Scientist: The target is an mRNA interferase from Actinomycetes. What is the site like?

Colleague: It combines an exposed strand with aromatic and charged side chains nearby. The structures and binding effects, however plausible, are computed rather than measured.

Scientist: The target sequence is MPYPEQPPKRGEIYWVDWSPSRGSEQRGHRPAVVISMDSFNRIMPTVVVAAMTTKIKPAYKVTVTCPAGSPLREAGQILAFQLMTIDKTRLDDYMGVLDASQIEELNAALRMAWGLSD

The starting minibinder, our first parent sequence, is MKKYYIEVEIETDKERGIKPVKVYAVDEKGKRTLLMDFEIPRNANVIVAVPYEGVNHILTFSPDDD

Predicted complex (target, then binder):
């Protein structure tokens, strides 16, 4: 498979092309973080991702704020309340991976957003 | 438990390939409280959770037909 070289893993961040529009500078590419488990990502044709944005919102219990350089160039926010199932072929450039503490924050935000208890 | 219903406003921005969404709670007096705003891709299946008054309101969005 040309990309990713290996199956996508939970916590990895990719550019995802959502836009049918032409012209790369006006594309609807947005970063997203893989949240589906590694075993599903190996087998299934799709993955589940959470949206990311650079426009920080005050919904801190259901988001994860990522500072610049960790792992993206700009500061951003993972929107744990907004999930999408996408075909793996829509994953474009690999952008980085969340560290262990960010994964724990992501887990907490997902539990809060989707009503899961401990 | 307070009585209210959920109102969803959706626009389409074909040039940016997105749909801006605003979600409101509307109470018995017709007062609208903005709960959340966000953008979704036009060509994706999206699921969104909107917590309000101890309830997680689940919204789903389908790809546009064009």
């Amino acid at each position: 498979m040309p990309y990713p070289e290996q199956p996508p893993k939970r916590g990895e961040i990719y550019w995802v092309d959502w836009s049918p529009s032409r012209g790369s500078e006006q594309r609807g590419h947005r970063p997203a973080v893989v949240i589906s488990m590694d075993s599903f990502n190996r087998i299934m044709p799709t993955v589940v991702v959470a949206a990311m944005t650079t426009k920080i919102k005050p919904a801190y219990k259901v988001t994860v704020t990522c500072p610049a350089g960790s792992p993206l160039r700009e500061a951003g926010q993972i929107l744990a309340f907004q999930l999408m199932t996408i075909d793996k072929t829509r994953l474009d450039d690999y952008m980085g991976v969340l560290d262990a503490s960010q994964i724990e924050e992501l887990n907490a935000a997902l539990r809060m957003a989707w009503g899961l208890s401990d | 438990m307070k009585k209210y219903y959920i109102e969803v406003e959706i626009e389409t921005d074909k040039e940016r390939g997105i749909k801006p969404v605003k979600v409101y709670a509307v109470d018995e007096k017709g007062k609208r409280t903005l709960l959340m705003d966000f953008e979704i891709p036009r060509n994706a299946n999206v699921i969104v959770a909107v917590p309000y008054e101890g309830v997680n309101h689940i919204l789903t969005f389908s790809p546009d037909d064009d």

Binder Ile40 grazes target Gln82, Val48 rests against target Phe81 and Gln82, and Asn56 hydrogen-bonds to target Ala113's backbone. What does I40D/V48I/N56I do to binding?

Colleague: Predicted binding is greatly reduced. No reliable pose emerges, so contacts cannot explain why.

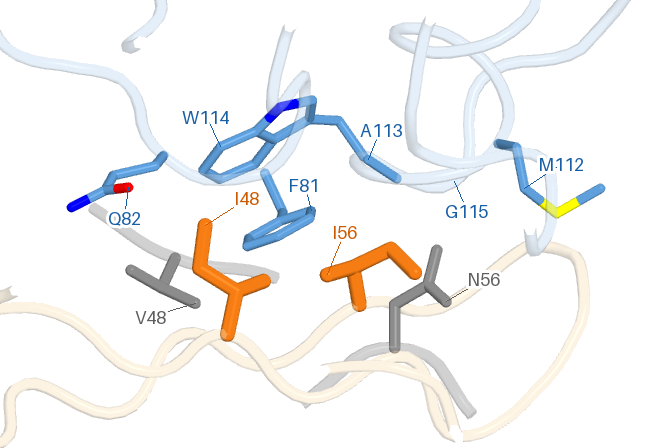
N56I and V48I near target Phe81, Gln82 and Ala113, with old side chains gray, new ones orange and target residues blue. The close-ups each come from a single predicted structure, whose polar contacts are dashed; some don't hold up in repeat predictions, and the text doesn't count them.

Scientist: Binder Phe38 and Val48 touch target Phe81, and Ile58 touches target Trp114. Does F38E/V48M/I58R reduce affinity?

Colleague: Yes, predicted affinity decreases. The pose is uncertain, but charges may be poor replacements for nonpolar groups against these rings.

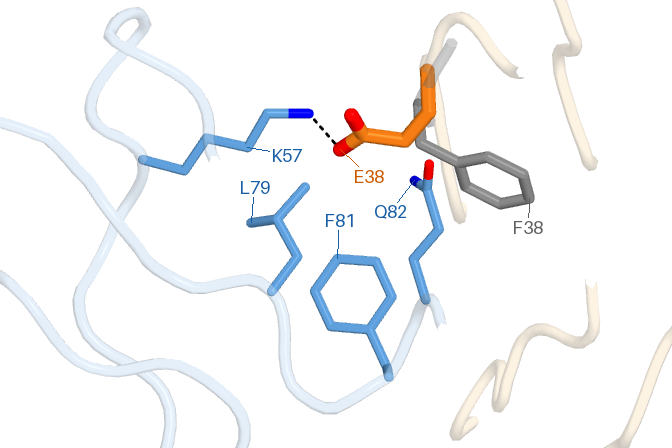
F38E near target Lys57, Phe81 and Gln82.

Scientist: Binder Ala44 touches target Trp18, and Val46 meets target Gln82 and Met84. Any penalty from A44V/V46T?

Colleague: None; a bonus is predicted, and this becomes the parent sequence. Thr46 keeps the same partners, while Val44 adds target Met84, Ile86 and Arg90. Valine may fill a largely nonpolar hollow, though neither mutation is tested alone.

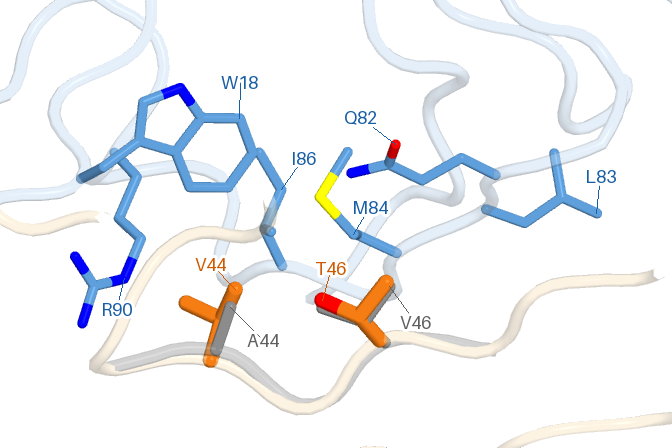
V46T and A44V near target Trp18, Met84, Ile86 and Arg90.

Scientist: Binder Asp37 forms a salt bridge with target Lys57, Ile40 grazes target Gln82, and Asn43 now meets target Pro20. Does D37A/I40E/N43D make a weaker binder?

Colleague: Yes, much weaker in prediction. The salt bridge disappears, Glu40 and Asp43 make little contact, and Val44 leaves target Arg90. These losses may outweigh a new backbone bond from binder Asn45 to target Thr85.

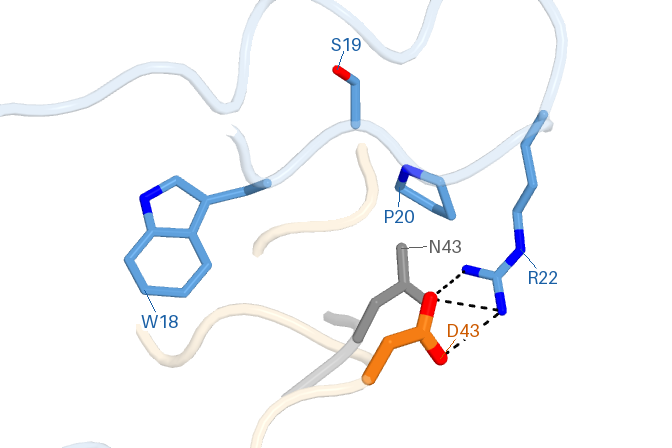
N43D near target Trp18 and Pro20.

Scientist: Binder Met36 touches target Phe81, Ile40 skims target Gln82, and Val44 sits by target Trp18. Does M36A/I40V/V44A lose or gain affinity?

Colleague: It loses much of its predicted affinity, with no dependable pose. Two alanines probably leave too little nonpolar surface to bury.

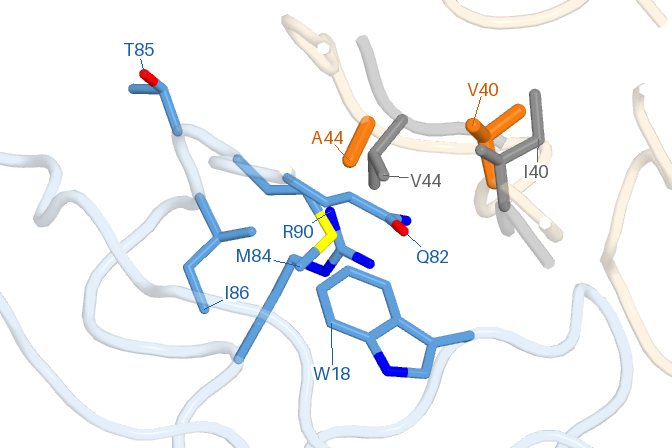
V44A and I40V near target Trp18, Gln82 and Met84.

Scientist: Binder Glu15 brushes target Arg27, Asp37 pairs with target Lys57, and Ile47 touches target Leu83 and Trp114. What follows from E15L/D37E/I47L?

Colleague: Predicted binding is essentially unaltered, and the parent sequence stays. Leu15 has no steady partner, and Glu37 hardly reaches the lysine. Leu47 loses packing against target Leu83 but keeps their backbone hydrogen bond, which may matter more.

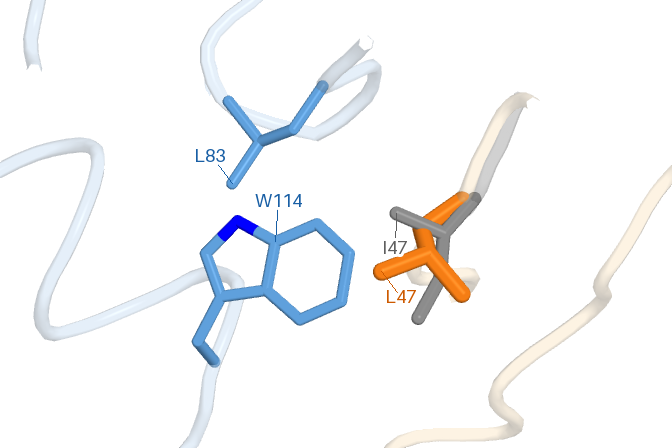
I47L near target Leu83 and Trp114.

Scientist: Binder Ile40 grazes target Gln82, while Pro41 and Val44 both touch target Trp18 and Met84. Does I40K/P41D/V44A lower affinity?

Colleague: Yes, computed affinity falls sharply, and the pose is unresolved. Adding charge while trimming valine plausibly suits this hydrophobic patch badly.

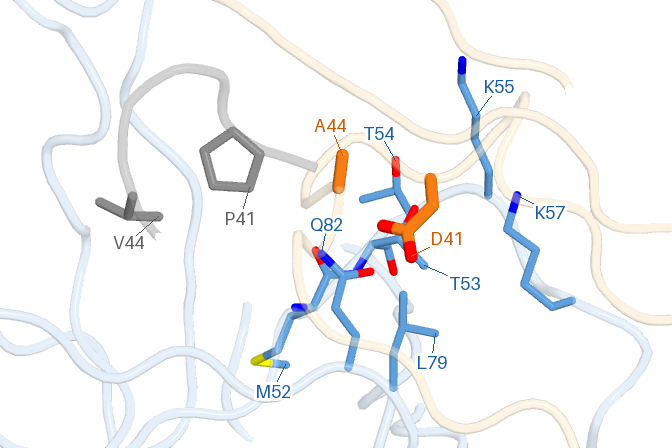
V44A and P41D overlaid on the parent pose, with target Lys57, Leu79 and Gln82.

Scientist: Along one binder strand, Thr46 touches target Gln82 and Met84, and Val48 touches target Phe81 and Gln82. Is there a cost to T46V/V48S?

Colleague: Yes, a large predicted penalty, without a trustworthy pose. Serine covers less surface and favors strands less than valine, which may contribute.

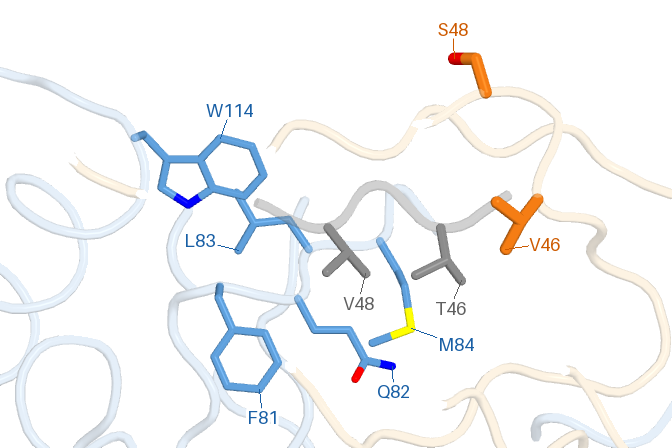
T46V and V48S overlaid on the parent pose, with target Phe81, Gln82 and Met84.

Scientist: Binder Pro41 lies against target Trp18 and Met84, and Thr46 shares that methionine. Does P41D/T46V weaken binding?

Colleague: Yes, modelled binding is weaker. Val46 keeps threonine's partners. Asp41 retains target Trp18 and gains a salt bridge with target Arg30, but loses the methionine. The charge pair may not repay the lost packing.

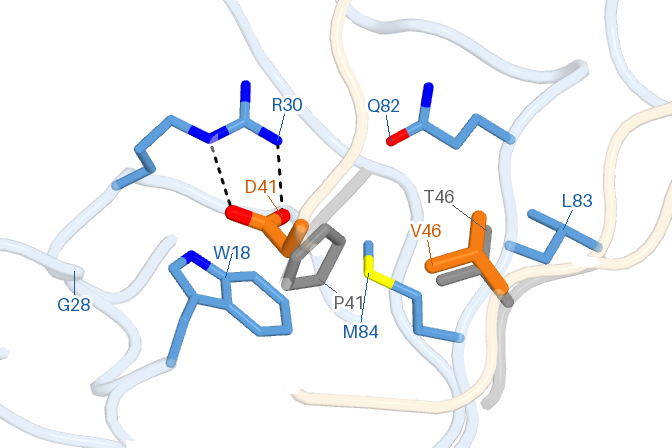
P41D and T46V near target Trp18, Arg30 and Met84.

Scientist: Binder Ile40 skims target Gln82, Asn43 meets target Pro20, and Asn56 now only brushes target Met112 through Gly115. Is I40V/N43T/N56T a loss or a gain?

Colleague: It gains predicted affinity and becomes the parent sequence. Thr43, in a loop, hydrogen-bonds to target Trp18's backbone and nestles against target Trp18, Ser19 and Pro20. Val40 and Thr56 make little contact, so Thr43's combination of hydroxyl and methyl is a plausible cause, though it is not tested alone.

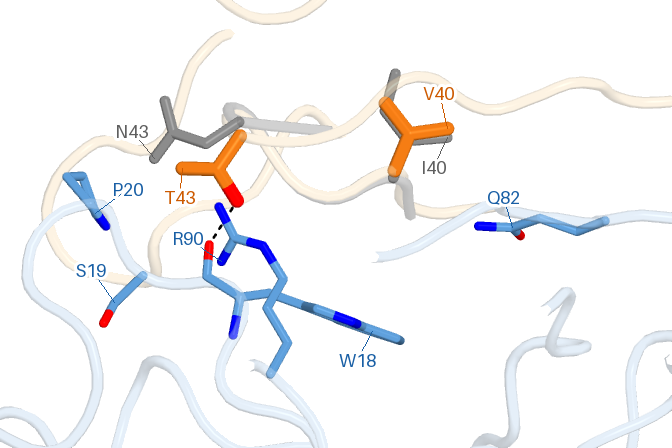
N43T and I40V near target Trp18, Ser19, Pro20 and Gln82.

Scientist: Binder Phe38 leans on target Phe81, and Thr43 bonds to target Trp18. How does F38A/T43I affect binding?

Colleague: Predicted binding drops greatly. Ala38 scarcely reaches the target, and binder Ile47 loses packing against target Leu83. Ile43 adds target Arg90 but lacks a hydroxyl for the hydrogen bond. Losing the ring and the bond may both hurt.

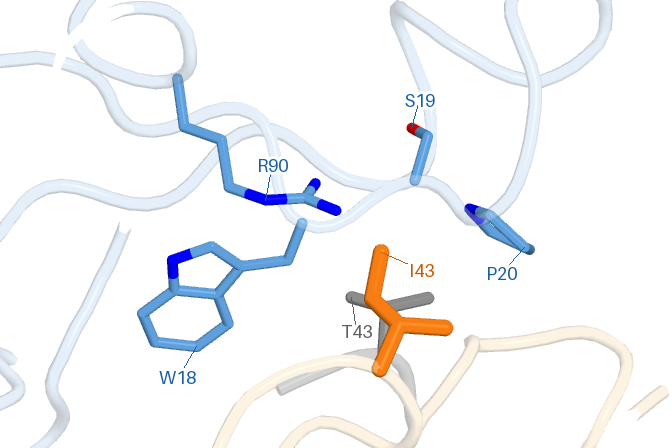
T43I near target Trp18, Pro20 and Arg90.

Scientist: Binder Met36 touches target Phe81. Ile47 and Ala49 make backbone bonds with target Leu83 and Phe81, respectively, and both touch target Trp114. Does M36Y/I47Y/A49G reduce affinity?

Colleague: No, predicted affinity increases, making this the parent sequence. Tyr36 spans target Ala59, Val62 and Phe81. Tyr47 and Gly49 lose their packing but keep the backbone bonds. Binder Phe38, Asn45 and Pro51 gain contacts with target Gln82, Thr85 and Ala113, respectively. Wider aromatic coverage and a resettled strand could both help.

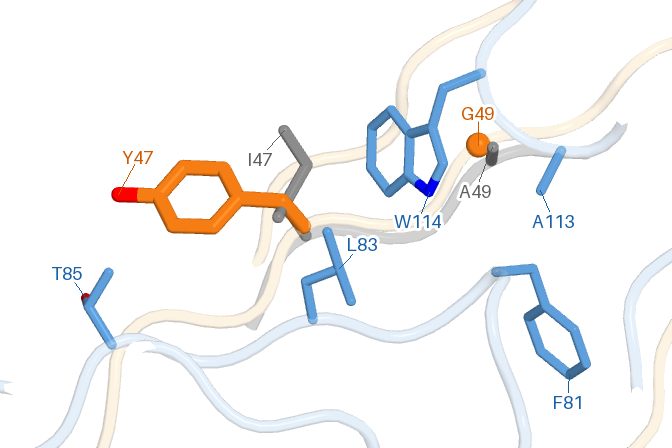
I47Y and A49G near target Phe81, Leu83 and Trp114.

Scientist: Binder Asp37 holds target Lys57 by a salt bridge and a backbone bond, and Thr43 bonds to target Trp18. Any penalty from D37S/T43M?

Colleague: Yes, a penalty is predicted. Ser37 only brushes the lysine, Met43 keeps just target Pro20, and binder Phe38 loses target Gln82. The missing polar anchors are a likely reason.

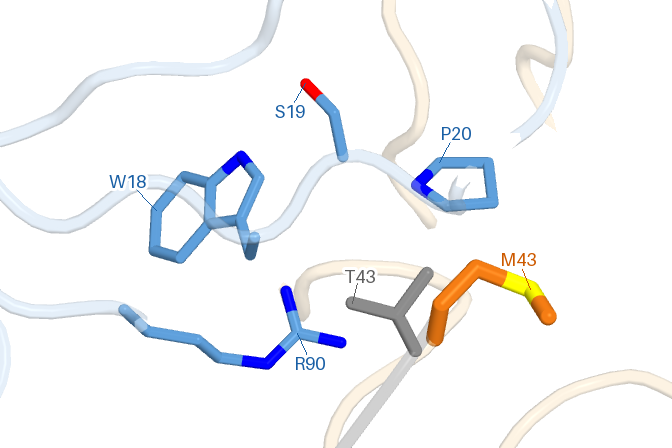
T43M near target Trp18 and Pro20.

Scientist: Binder Arg16 sits near the like charge of target Arg30, Phe38 touches target Phe81 and Gln82, and Pro41 touches target Trp18 and Met84. Is the R16V/F38R/P41L variant weaker?

Colleague: Yes, far weaker in prediction, with no settled pose. Any relief from repulsion seems outweighed by replacing the two packing residues.

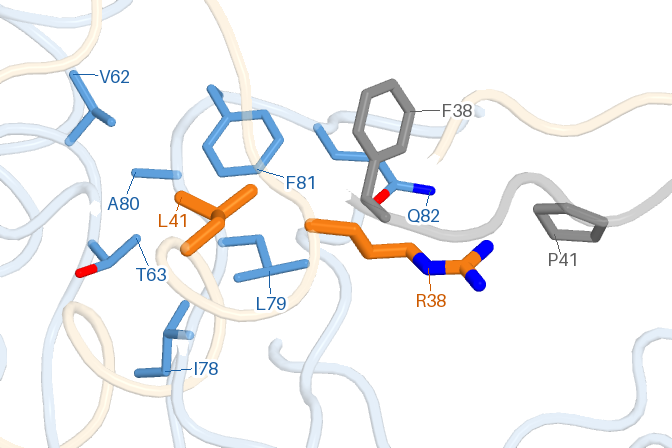
P41L and F38R overlaid on the parent pose, with target Val62, Phe81 and Gln82.

Scientist: Binder Tyr36 covers target Ala59, Val62 and Phe81, Val44 reaches target Ile86 and Arg90, and Tyr47 pairs with target Leu83. Does Y36M/V44A/Y47I lose or gain affinity?

Colleague: It loses heavily in prediction. Met36 keeps only target Phe81, and Ala44 only target Trp18 and Met84, while binder Asp37, Phe38 and Thr56 also shed contacts. Ile47 regains packing against target Leu83 and Trp114, apparently too little to compensate.

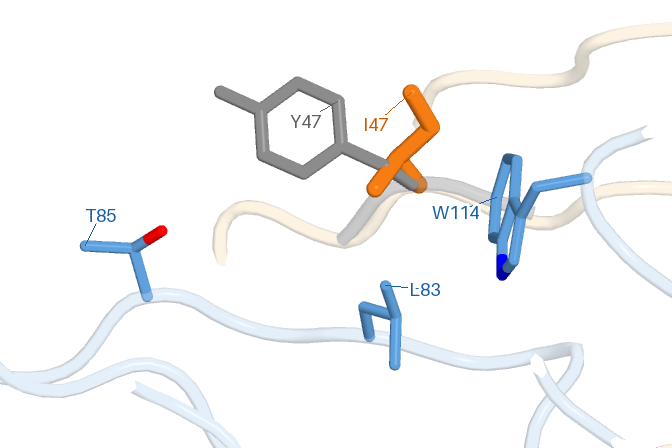
Y47I near target Leu83, Thr85 and Trp114.

Scientist: Binder Asp37 pairs with target Lys57, Pro41 rests on target Trp18 and Met84, and Thr43 bonds to that tryptophan's backbone. What does D37E/P41L/T43L mean for binding?

Colleague: Computed binding is greatly reduced, and the pose is too uncertain to read. Glu37 appears in an earlier variant that holds steady, so the leucines are likelier causes, removing proline's rigid ring and threonine's hydroxyl.

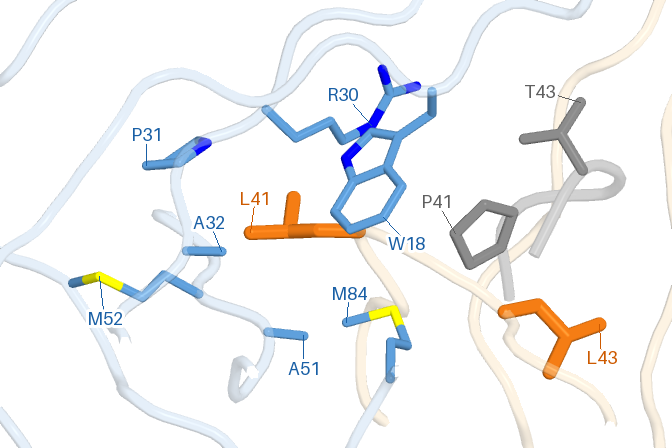
T43L and P41L overlaid on the parent pose, with target Trp18, Arg30 and Met84.

Scientist: Binder Ile18 grazes target Arg30, while Asn45 and Tyr47 make backbone bonds with target Thr85 and Leu83. Does I18Q/N45T/Y47G reduce affinity?

Colleague: No, expected affinity is about the same, so the parent sequence stays. Gln18 settles against target Arg30, Thr45 loses its bond, and binder Pro51 adds target Val62 and Met112. Gly47 keeps its backbone bond, suggesting the side chain there matters little, though gains may mask losses.

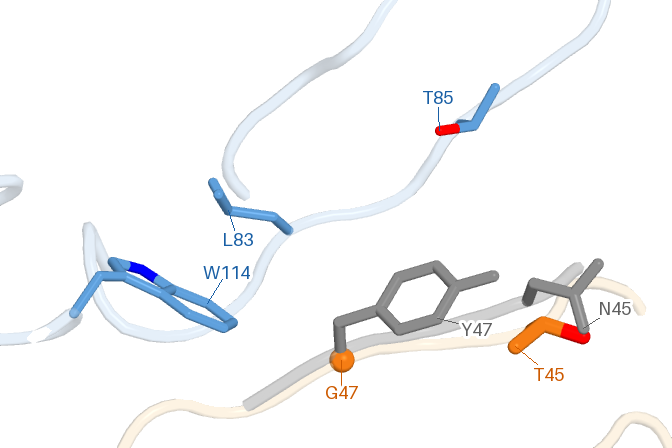
Y47G and N45T near target Leu83, Thr85 and Trp114.

Scientist: Binder Val44 sits among target Trp18, Met84, Ile86 and Arg90, and binder Val48 lies against target Gln82. Any penalty from V44L/V48T?

Colleague: Yes, a large one is predicted, with no reliable pose. Leucine may overfill the hollow that valine fits, or threonine may bury a hydroxyl where a methyl suits better. This variant cannot separate the two.

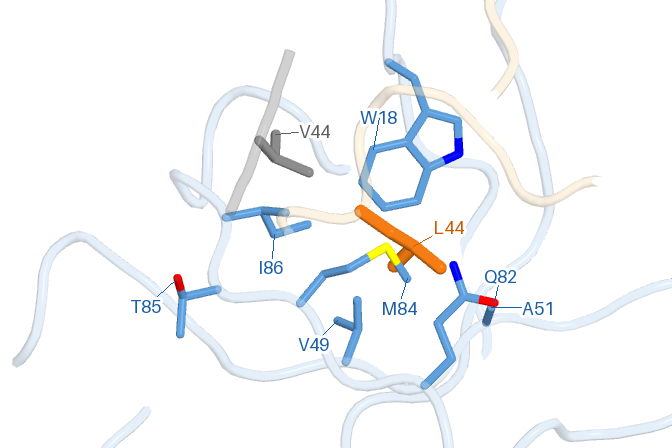
V44L overlaid on the parent pose, with target Trp18, Met84 and Ile86.

Scientist: Which design comes out best overall?

Colleague: The one carrying A44V/V46T, I40V/N43T/N56T and M36Y/I47Y/A49G. It is predicted to bind far better than the start, with a confidently modelled interface. Its sequence is MKKYYIEVEIETDKERGIKPVKVYAVDEKGKRTLLYDFEVPRTVNTYVGVPYEGVTHILTFSPDDD

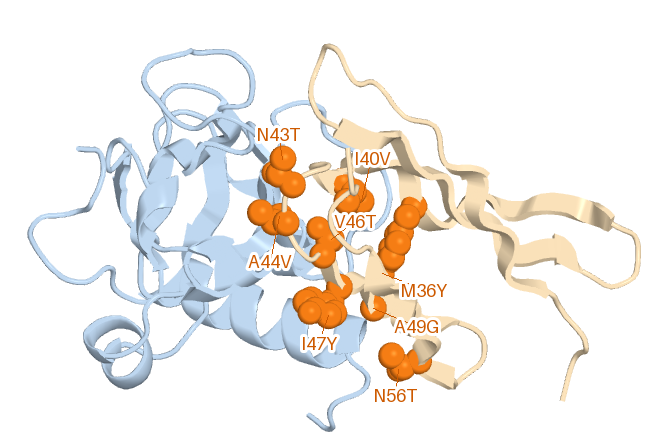
The final complex, with the target pale blue, the binder pale orange and side chains that differ from the start as orange spheres.

Scientist: So what does this target want from a binder?

Colleague: The predictions favor backbone pairing with target Phe81, Leu83 and Thr85, here through binder positions 49, 47 and 45. Position 47 seems to accept very different side chains, while neighboring position 48 does best with valine.

On one side, they favor aromatic rings at binder 36 and 38 around target Phe81, with Asp37 facing target Lys57. On the other, they favor compact, nonpolar Pro41 and Val44 against target Trp18 and Met84, and Thr43 offering a hydroxyl to that tryptophan's backbone. Binder Thr56 and Ile58 cover target Trp114.

Because the mutations come in groups, each preference is an inference. With that caution, the predictions argue against charges at binder 38 or 41, alanine at 36, 38 or 44, leucine at 41 or 44, bulky nonpolar residues at 43, and polar ones at 48.